Design review: a three-helix minibinder for a TetR C-terminal domain-containing protein

Target, the tetracycline repressor TetR C-terminal domain-containing protein from Saccharomonospora sp. CUA-673 (possibly one domain of it): MRFIAERNWDLYARHPWLLDLRSSRLTVGPNISRKYETELRPLDGIGLSDVEMDAALTLILSLVDATARARRSSASTRDDSGMSDAEWWGIVAPVLEQVMTDDSLTVSARVGSAVGAAFDAAQNPAHALAFGLDTILDGIQARIQGRLS
Starting binder, a minibinder of 94 residues: GLKKIAKELEKEFEETMKKIKEFKKKKNTKEEKKKFEEKMEKEEKRFDKKLEKFAEKVLKLEGDEETRDEMIQLLLKLVTNAGIADKQLKDYVN

Predicted structure:
């Protein structure tokens, strides 16, 4: 299952423009069908129904798509500014603290500060992928185990 | 038009595989493998830029959904080919 996520993550790293070509309206073709077959095989025979196998694959691929888009966005910011993520964050964070004086944004301020401190950046797409994938796989495992009982 | 570009890119894949195959026929030192890898990685980057330009043209294609879908299938085939070539190179030199 992690293999599906890793292969698509690497594919989007090399060919980021693929994110713009993938549409729910793409017609079925030989290459899309082979990819679907290949990605379903690790999900087969593990205790999921066929409909659940499709849903699990969709969930994994949706996570990779979203985090790969975030990675591409971060790369565009680095290219436009000529700065690393940490350098950019060092400039932006003080400005955000000045404008985030709204006392009603307590959770946002605390979480944003923790994320900035942890990553020296506004976001970490690789961490989001790893956390999301662990959560998805834990959820799939729980569904399978609940059925065996 | 776009079909011609796709055929030229497929031909580039075939030439890349031939270069790798010819290089594998020789007894290569670690230094020769490293130099070959660097050369092929530069060609790979140029090929990836050509794929990106082709994809931009496909994204701007209007009117004929069937033609657009056909071009997307050719583009996915070319992406697959690029992955095959890279794997063949990396498996040999590493």
């Amino acid at each position: 299952m992690r293999f599906i996520a890793e292969r698509n993550w690497d594919l989007y790293a090399r060919h980021p423009w693929l994110l713009d070509l993938r549409s729910s309206r793409l017609t079925v073709g030989p290459n899309i069908s082979r990819k679907y077959e290949t990605e379903l095989r690790p999900l087969d025979g593990i205790g999921l129904s066929d409909v659940e196998m499709d849903a699990a694959l969709t969930l994994i691929l949706s996570l990779v798509d979203a985090t790969a888009r975030a990675r591409r966005s971060s790369a565009s910011t680095r290219d436009d500014s000529g700065m690393s993520d940490a350098e950019w964050w060092g400039i932006v964070a003080p400005v955000l603290e000045q404008v985030m004086t709204d006392d009603s944004l307590t959770v946002s301020a605390r979480v944003g500060s923790a994320v900035g401190a942890a990553f020296d950046a506004a976001q970490n797409p690789a961490h989001a992928l790893a956390f999301g994938l662990d959560t998805i796989l834990d959820g799939i495992q729980a569904r399978i185990q609940g059925r065996l009982s | 038009g776009l079909k011609k570009i796709a055929k030229e890119l497929e031909k580039e894949f075939e030439e890349t595989m031939k270069k790798i195959k010819e290089f594998k026929k020789k007894k290569n030192t670690k230094e020769e493998k490293k130099k070959f890898e660097e050369k092929m990685e530069k060609e790979e980057k140029r090929f990836d830029k050509k794929l990106e330009k082709f994809a931009e043209k496909v994204l701007k294609l209007e009117g004929d959904e069937e033609t657009r879908d056909e071009m997307i299938q050719l583009l996915l085939k070319l992406v697959t080919n690029a992955g095959i070539a890279d794997k063949q190179l990396k498996d040999y030199v590493n």

The starting binder presents its second and third helices to a helical part of the target. In the modelled complex, binder Glu44 and Asp48 both form salt bridges with target Arg14. Beside them, binder Leu51, Glu52, Ala55, Leu75 and Val79 gather around target Trp17, a large aromatic side chain that forms the centre of the site. Leu75 also reaches target Leu21, which Leu59 touches along with Asp20, while Leu76 rests on target Ile32. The surface therefore asks for two things at once: negative charge near its arginine and nonpolar contact around its tryptophan.

Both the structures and the effects of the replacements are computed with a model, not measured, so whether any of these designs binds in reality is unknown. Each round alters the parent sequence, meaning the best design so far, and a variant becomes the new parent only if it is predicted to improve on it.

Round one pairs two replacements on the binder, E44Y on helix 2 and D86S on helix 3. Introducing them is predicted to decrease the binder's affinity for the target by a large margin, and the parent sequence stands. Glu44 had its salt bridge with target Arg14, while Asp86 only grazed that same arginine. The model cannot place the variant with confidence, so its new contacts are unknown. Both replacements remove a negative charge near Arg14, which probably contributes, but their shares cannot be separated.

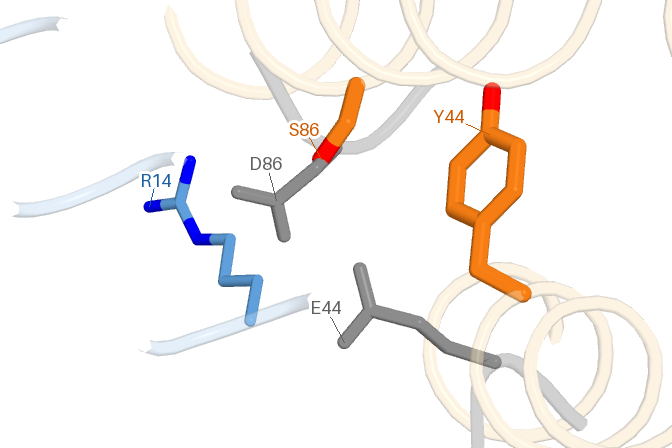
E44Y and D86S on the binder near target Arg14, with the old side chains in gray, the new ones in orange and the target residue in blue. In every panel, a dashed line is a polar contact in that particular model; a bond that most other predictions lack is treated as absent in the text.

Round two tests E44W alone. Engineered into the parent sequence, this replacement is predicted to loosen binding to the target greatly, and it is not kept. The position is again the one that pairs with target Arg14, and again the model settles on no reliable placement. Tryptophan is large and aromatic but carries no charge, so it cannot replace glutamate's salt bridge; that loss is the likeliest reason for the result.

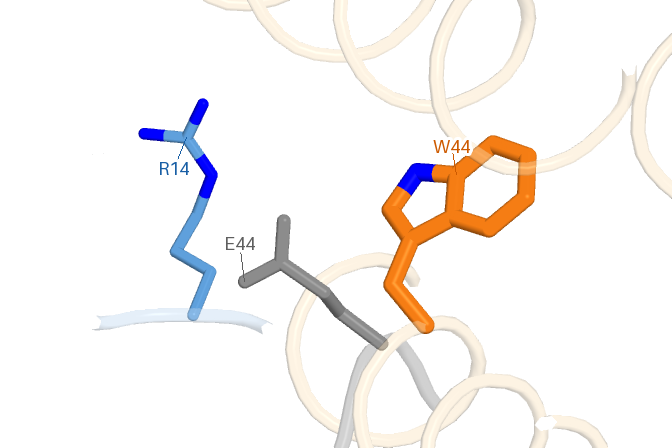
E44W on the binder, shown beside target Arg14.

Round three combines L59F on helix 2 with V79G on helix 3. In this variant, the bond with the target is predicted to be far weaker than in the parent sequence, which is retained. Leu59 had been in contact with target Asp20 and Leu21, and Val79 with His15, Trp17 and Leu18. No trustworthy arrangement emerges for the variant. Glycine gives up valine's nonpolar side chain, a plausible cost beside Trp17, but this pair does not show which replacement matters more.

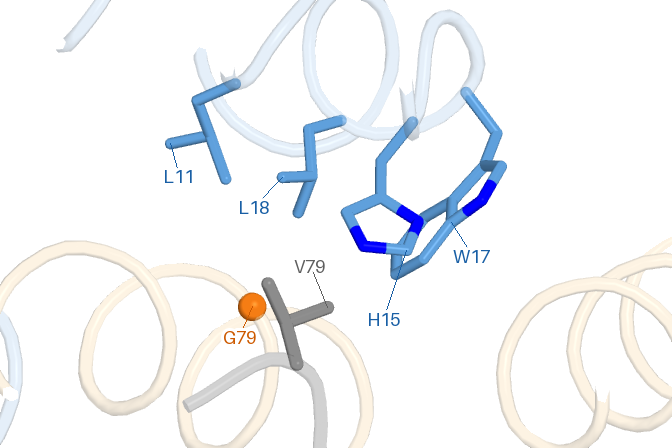
V79G on the binder, with target residues Leu11, His15, Trp17 and Leu18.

Round four makes one replacement on helix 3, K87L. Applied to this binder, it is predicted to yield a much looser binder of the target, so the parent sequence is unchanged. Lys87 has no lasting contact with the target in the parent model, and the leucine variant has no dependable pose to compare with it. The contacts therefore do not explain the size of the loss.

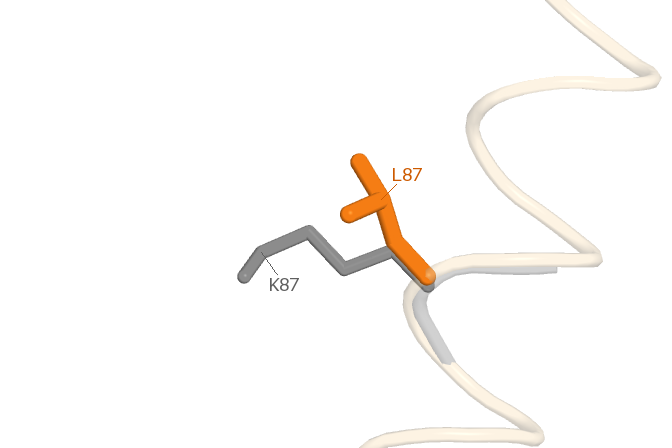
K87L on the binder, with the variant laid onto the earlier pose and no target residue close enough to be drawn.

Round five takes V79G by itself. For this variant, predicted affinity is sharply decreased relative to the parent sequence, and valine stays. On its own, then, the replacement is enough to cause a large predicted loss. The variant's placement is uncertain, but the starting contacts suggest a reason: without a side chain, glycine cannot supply valine's nonpolar contact with target Trp17 and Leu18 in this arrangement.

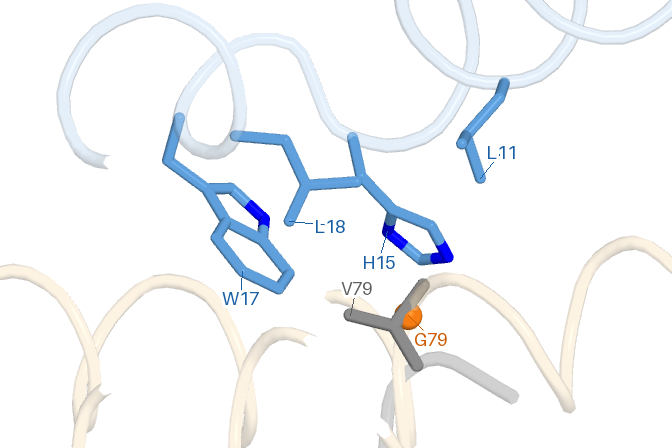
V79G as a single replacement on the binder, near target Leu11, His15, Trp17 and Leu18.

Round six brings four replacements to helix 3: I72L, Q73G, L76R and D86L. Introducing them together is predicted to decrease the binder's affinity for the target severely, and none is carried forward. In the parent, Ile72 lightly meets target Leu21, Gln73 brushes the stretch from Thr27 to Ile32, Leu76 rests on Ile32, and Asp86 skims Arg14. The variant cannot be placed reliably. L76R swaps a nonpolar side chain for a charged one at a nonpolar contact, which may contribute, but no single replacement can be blamed.

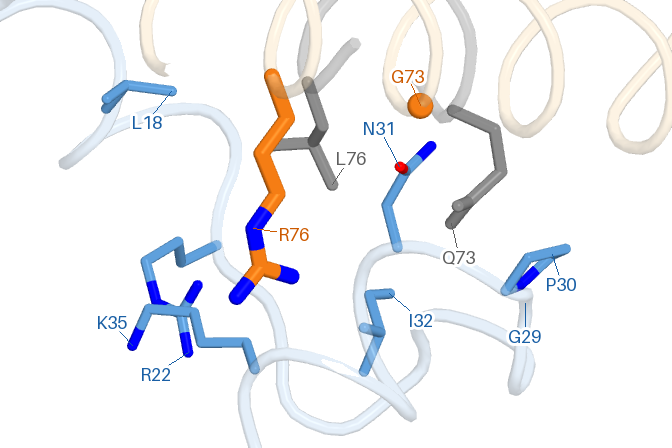
Q73G and L76R on the binder, laid onto the earlier pose near target Leu18, Arg22, Gly29, Pro30, Asn31, Ile32 and Lys35.

Round seven also makes four replacements: E52D on helix 2, with I72K, K87L and K90Y on helix 3. Engineered into the parent sequence, the set is predicted to tighten binding to the target, and all four are carried forward. The binder shifts on the target. Position 52 exchanges its packing on Trp17 for hydrogen bonds to His15 and Trp17, and Lys72 now lies against Leu21. Leu87 meets Phe3, Arg7, Lys35, Thr38 and Glu39, while Tyr90 covers Arg7. Asp48 and Leu51 gain contact with His15, whereas Leu59 loses Asp20 and Leu21, and Leu76 loses Ile32. The added nonpolar and aromatic contact at 87 and 90 is a likely source of the gain, but the four are not separated, and K87L alone did badly in the earlier arrangement.

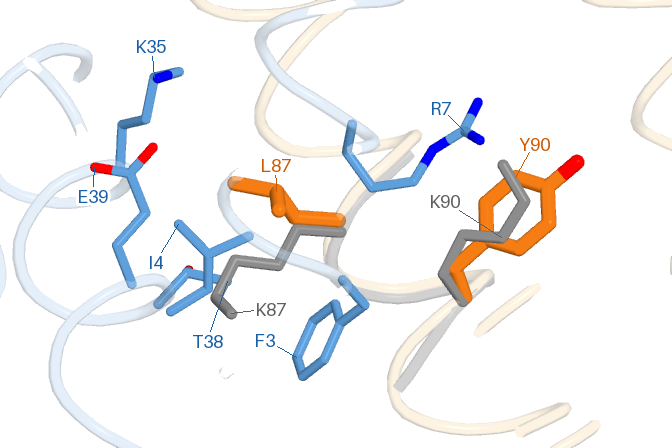
K87L and K90Y on the binder, with the old binder laid onto the new pose and target Phe3, Ile4, Arg7, Lys35, Thr38 and Glu39 drawn.

Round eight replaces one helix 3 residue, N81H. In this variant, the bond with the target is predicted to be weaker than in the parent sequence, so asparagine remains. Asn81 hydrogen-bonds to target Asn31. Histidine keeps that bond and adds packing on the same residue, but the hydrogen bond from the backbone of binder Lys77 to Asn31 disappears. These mixed changes do not clearly explain the loss.

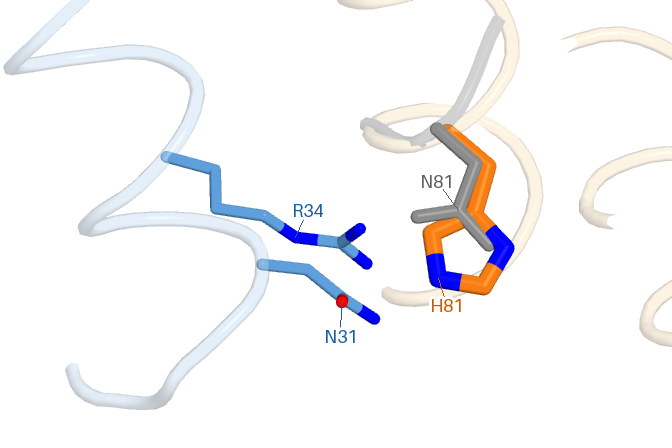
N81H on the binder, beside target Asn31 and Arg34.

Round nine joins D48G on helix 2 to K77Q, D86T and Y90D on helix 3. Applied to this binder, the four are predicted to yield a far looser binder of the target, and all are dropped. Asp48 had a salt bridge with Arg14 and a hydrogen bond to His15. Lys77 was held to Asn31, Asp86 formed salt bridges with Arg7 and Arg14 while sitting close to the like charge of target Asp10, and Tyr90 lay on Arg7. The model offers no firm placement for the variant. Losing the negative charge of Asp48 opposite Arg14 is a plausible contributor, but the four effects cannot be divided.

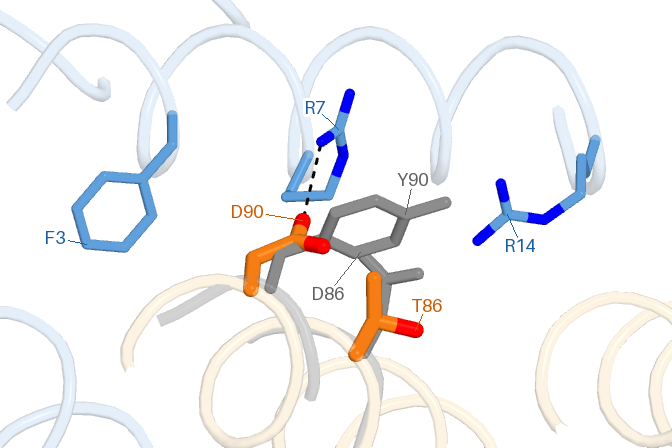
D86T and Y90D on the binder, with target Phe3, Arg7 and Arg14.

Round ten returns to V79G, now in the shifted parent. For this variant, predicted affinity is increased relative to the parent sequence, and glycine is carried forward. Valine had packed on His15, Trp17 and Leu18; glycine only lightly touches Leu11, Trp17 and Leu18. Less contact does not explain a gain, but the same replacement failed in the starting arrangement, so its effect evidently depends on the surrounding design.

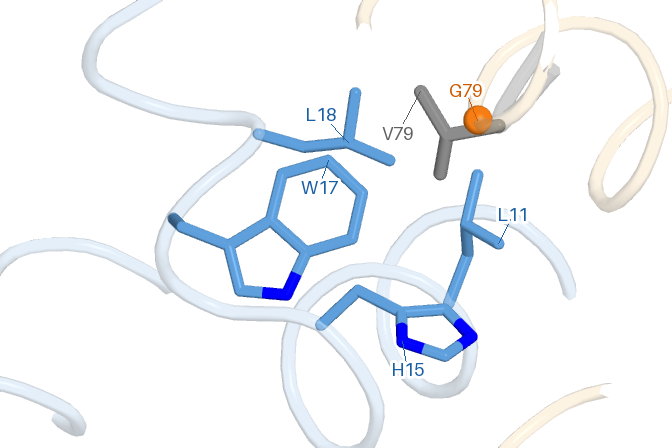
V79G on the shifted binder, near target Leu11, His15, Trp17 and Leu18.

Round eleven combines K24N on helix 1 with D91M on helix 3. Introducing both is predicted to increase the binder's affinity for the target, and both join the parent sequence. Position 24 has no steady contact before or after. At 91, aspartate lay against target Phe3, and methionine covers both Phe3 and Pro42. Elsewhere, Asp86 gives up its salt bridge with Arg14 and its unfavourable closeness to Asp10. A nonpolar side chain suits Phe3 and Pro42 better than a charged one, which probably helps, though the pair was not tested apart.

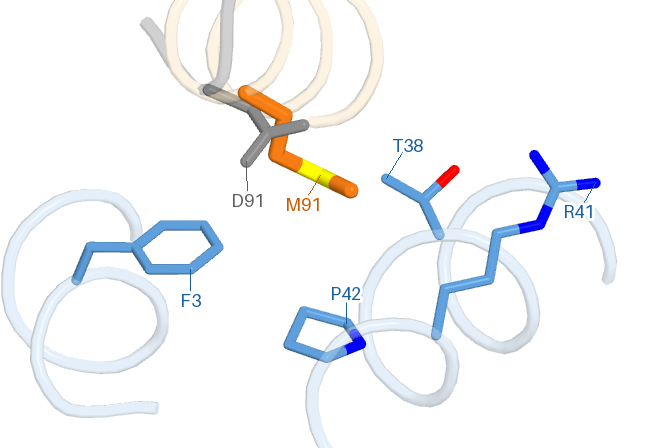
D91M on the binder, with target Phe3, Thr38, Arg41 and Pro42.

Round twelve tries L59F together with D86S. Engineered into the parent sequence, the pair is predicted to leave binding to the target about the same, so it is not adopted. Phe59 keeps leucine's contact with Trp17 and adds Leu21, while Ser86 loses the salt bridge with Arg7 and merely skims Arg7 and Arg14. Glu44 also gains packing on Arg14. The extra nonpolar contact may offset the lost charge pair, or neither may count for much.

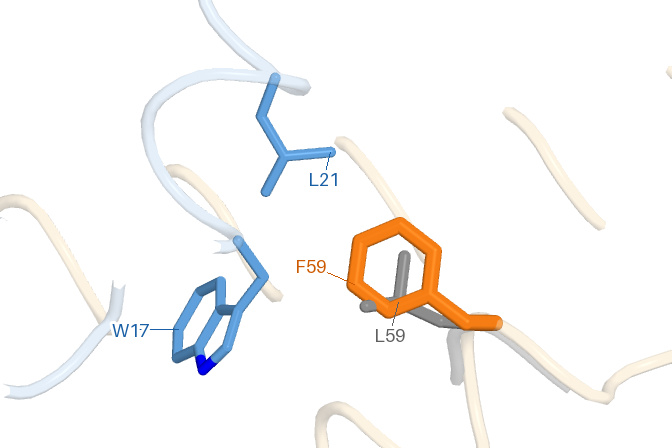
L59F on the binder, near target Trp17 and Leu21.

Round thirteen places I84S and Y90I on helix 3. In this variant, the bond with the target is predicted to be far weaker than in the parent sequence, and both are rejected. Ile84 had packed on Asn31, Arg34 and Lys35; serine keeps only Lys35. Tyr90 had covered Phe3 and Arg7; isoleucine keeps only Phe3. Asn81 gains packing on Asn31 as Thr80 loses it. The smaller, polar serine and the loss of tyrosine's aromatic ring both plausibly cost contact, in shares that remain unknown.

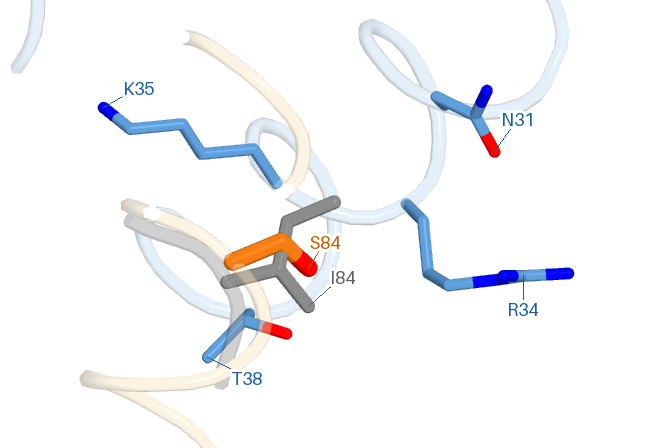
I84S on the binder, beside target Asn31, Arg34, Lys35 and Thr38.

Round fourteen makes the single replacement K77Q. Applied to this binder, it is predicted to yield one roughly equivalent to the parent sequence, so lysine stays. Both side chains pack on target Asn31, and the glutamine variant adds a hydrogen bond from its backbone to that residue. With the packing preserved, little change is unsurprising, and the added bond brings no clear predicted benefit.

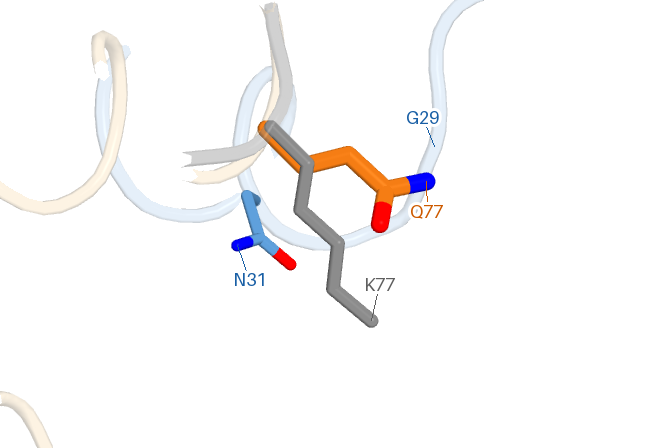
K77Q on the binder, near target Gly29 and Asn31.

Round fifteen isolates D86S. For this variant, predicted affinity is closely matched to the parent sequence, and aspartate is kept. Its salt bridge with target Arg7 gives way to slight contact with Arg7 and Arg14. That charge pair therefore seems to add little in this arrangement, perhaps because it is offset by other effects.

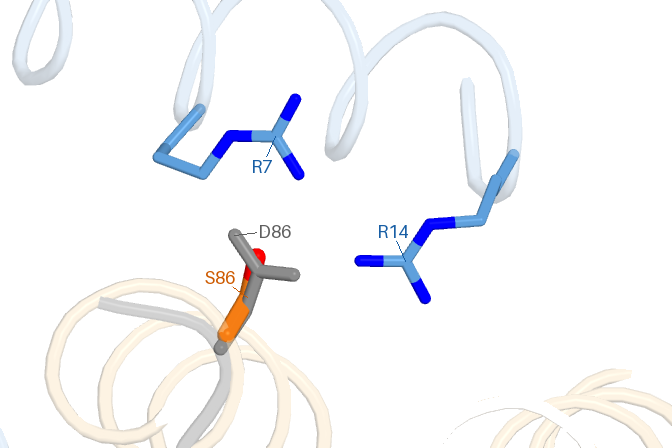
D86S on the binder, with target Arg7 and Arg14.

The best design overall is the parent sequence established in round eleven, carrying K24N, E52D, I72K, V79G, K87L, K90Y and D91M. It is predicted to bind far better than the starting binder, in a confidently modelled pose.

Final binder: GLKKIAKELEKEFEETMKKIKEFNKKKNTKEEKKKFEEKMEKEEKRFDKKLDKFAEKVLKLEGDEETRDEMKQLLLKLGTNAGIADLQLYMYVN

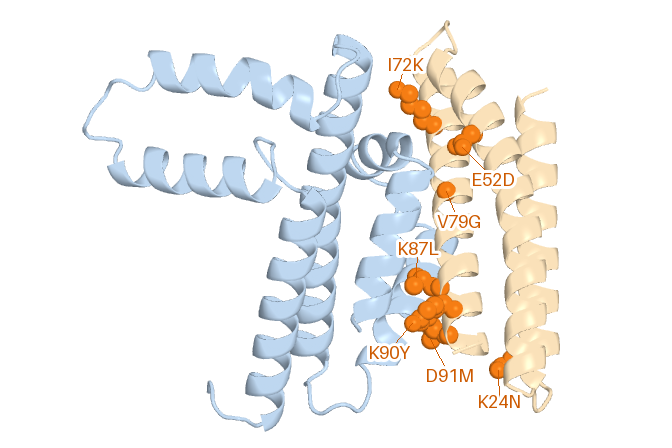
The whole final complex, with the target in pale blue, the binder in pale orange and the side chains that differ from the starting binder as orange spheres.

What the predictions favor is a binder that matches three neighbouring parts of this target. At target Arg14, they favor acidic side chains: Glu44 and Asp48 both form salt bridges there. Tyrosine and tryptophan at 44 are best avoided, as is probably glycine at 48, though that was tested only in company. Around target Trp17 and Leu21, they favor nonpolar residues at 51, 55, 59 and 75, with Asp52 hydrogen-bonding to His15 and Trp17. Phenylalanine at 59 looks tolerable in the later arrangement.

Along target Phe3, Arg7, Thr38 and Pro42, the end of helix 3 carries leucine at 87, tyrosine at 90 and methionine at 91. Aspartate or isoleucine at 90 appeared only in failing combinations, so the case against them is suggestive. Near target Asn31 and Lys35, the predictions favor asparagine over histidine at 81 and probably isoleucine over serine at 84. Positions 77 and 86 are more forgiving, accepting glutamine and serine respectively as single replacements.

The broader lesson is that context decides. V79G hurts in the first arrangement and helps in the shifted one, and K87L fails alone yet belongs to a successful set. A replacement rejected in one pose deserves another test once the pose changes.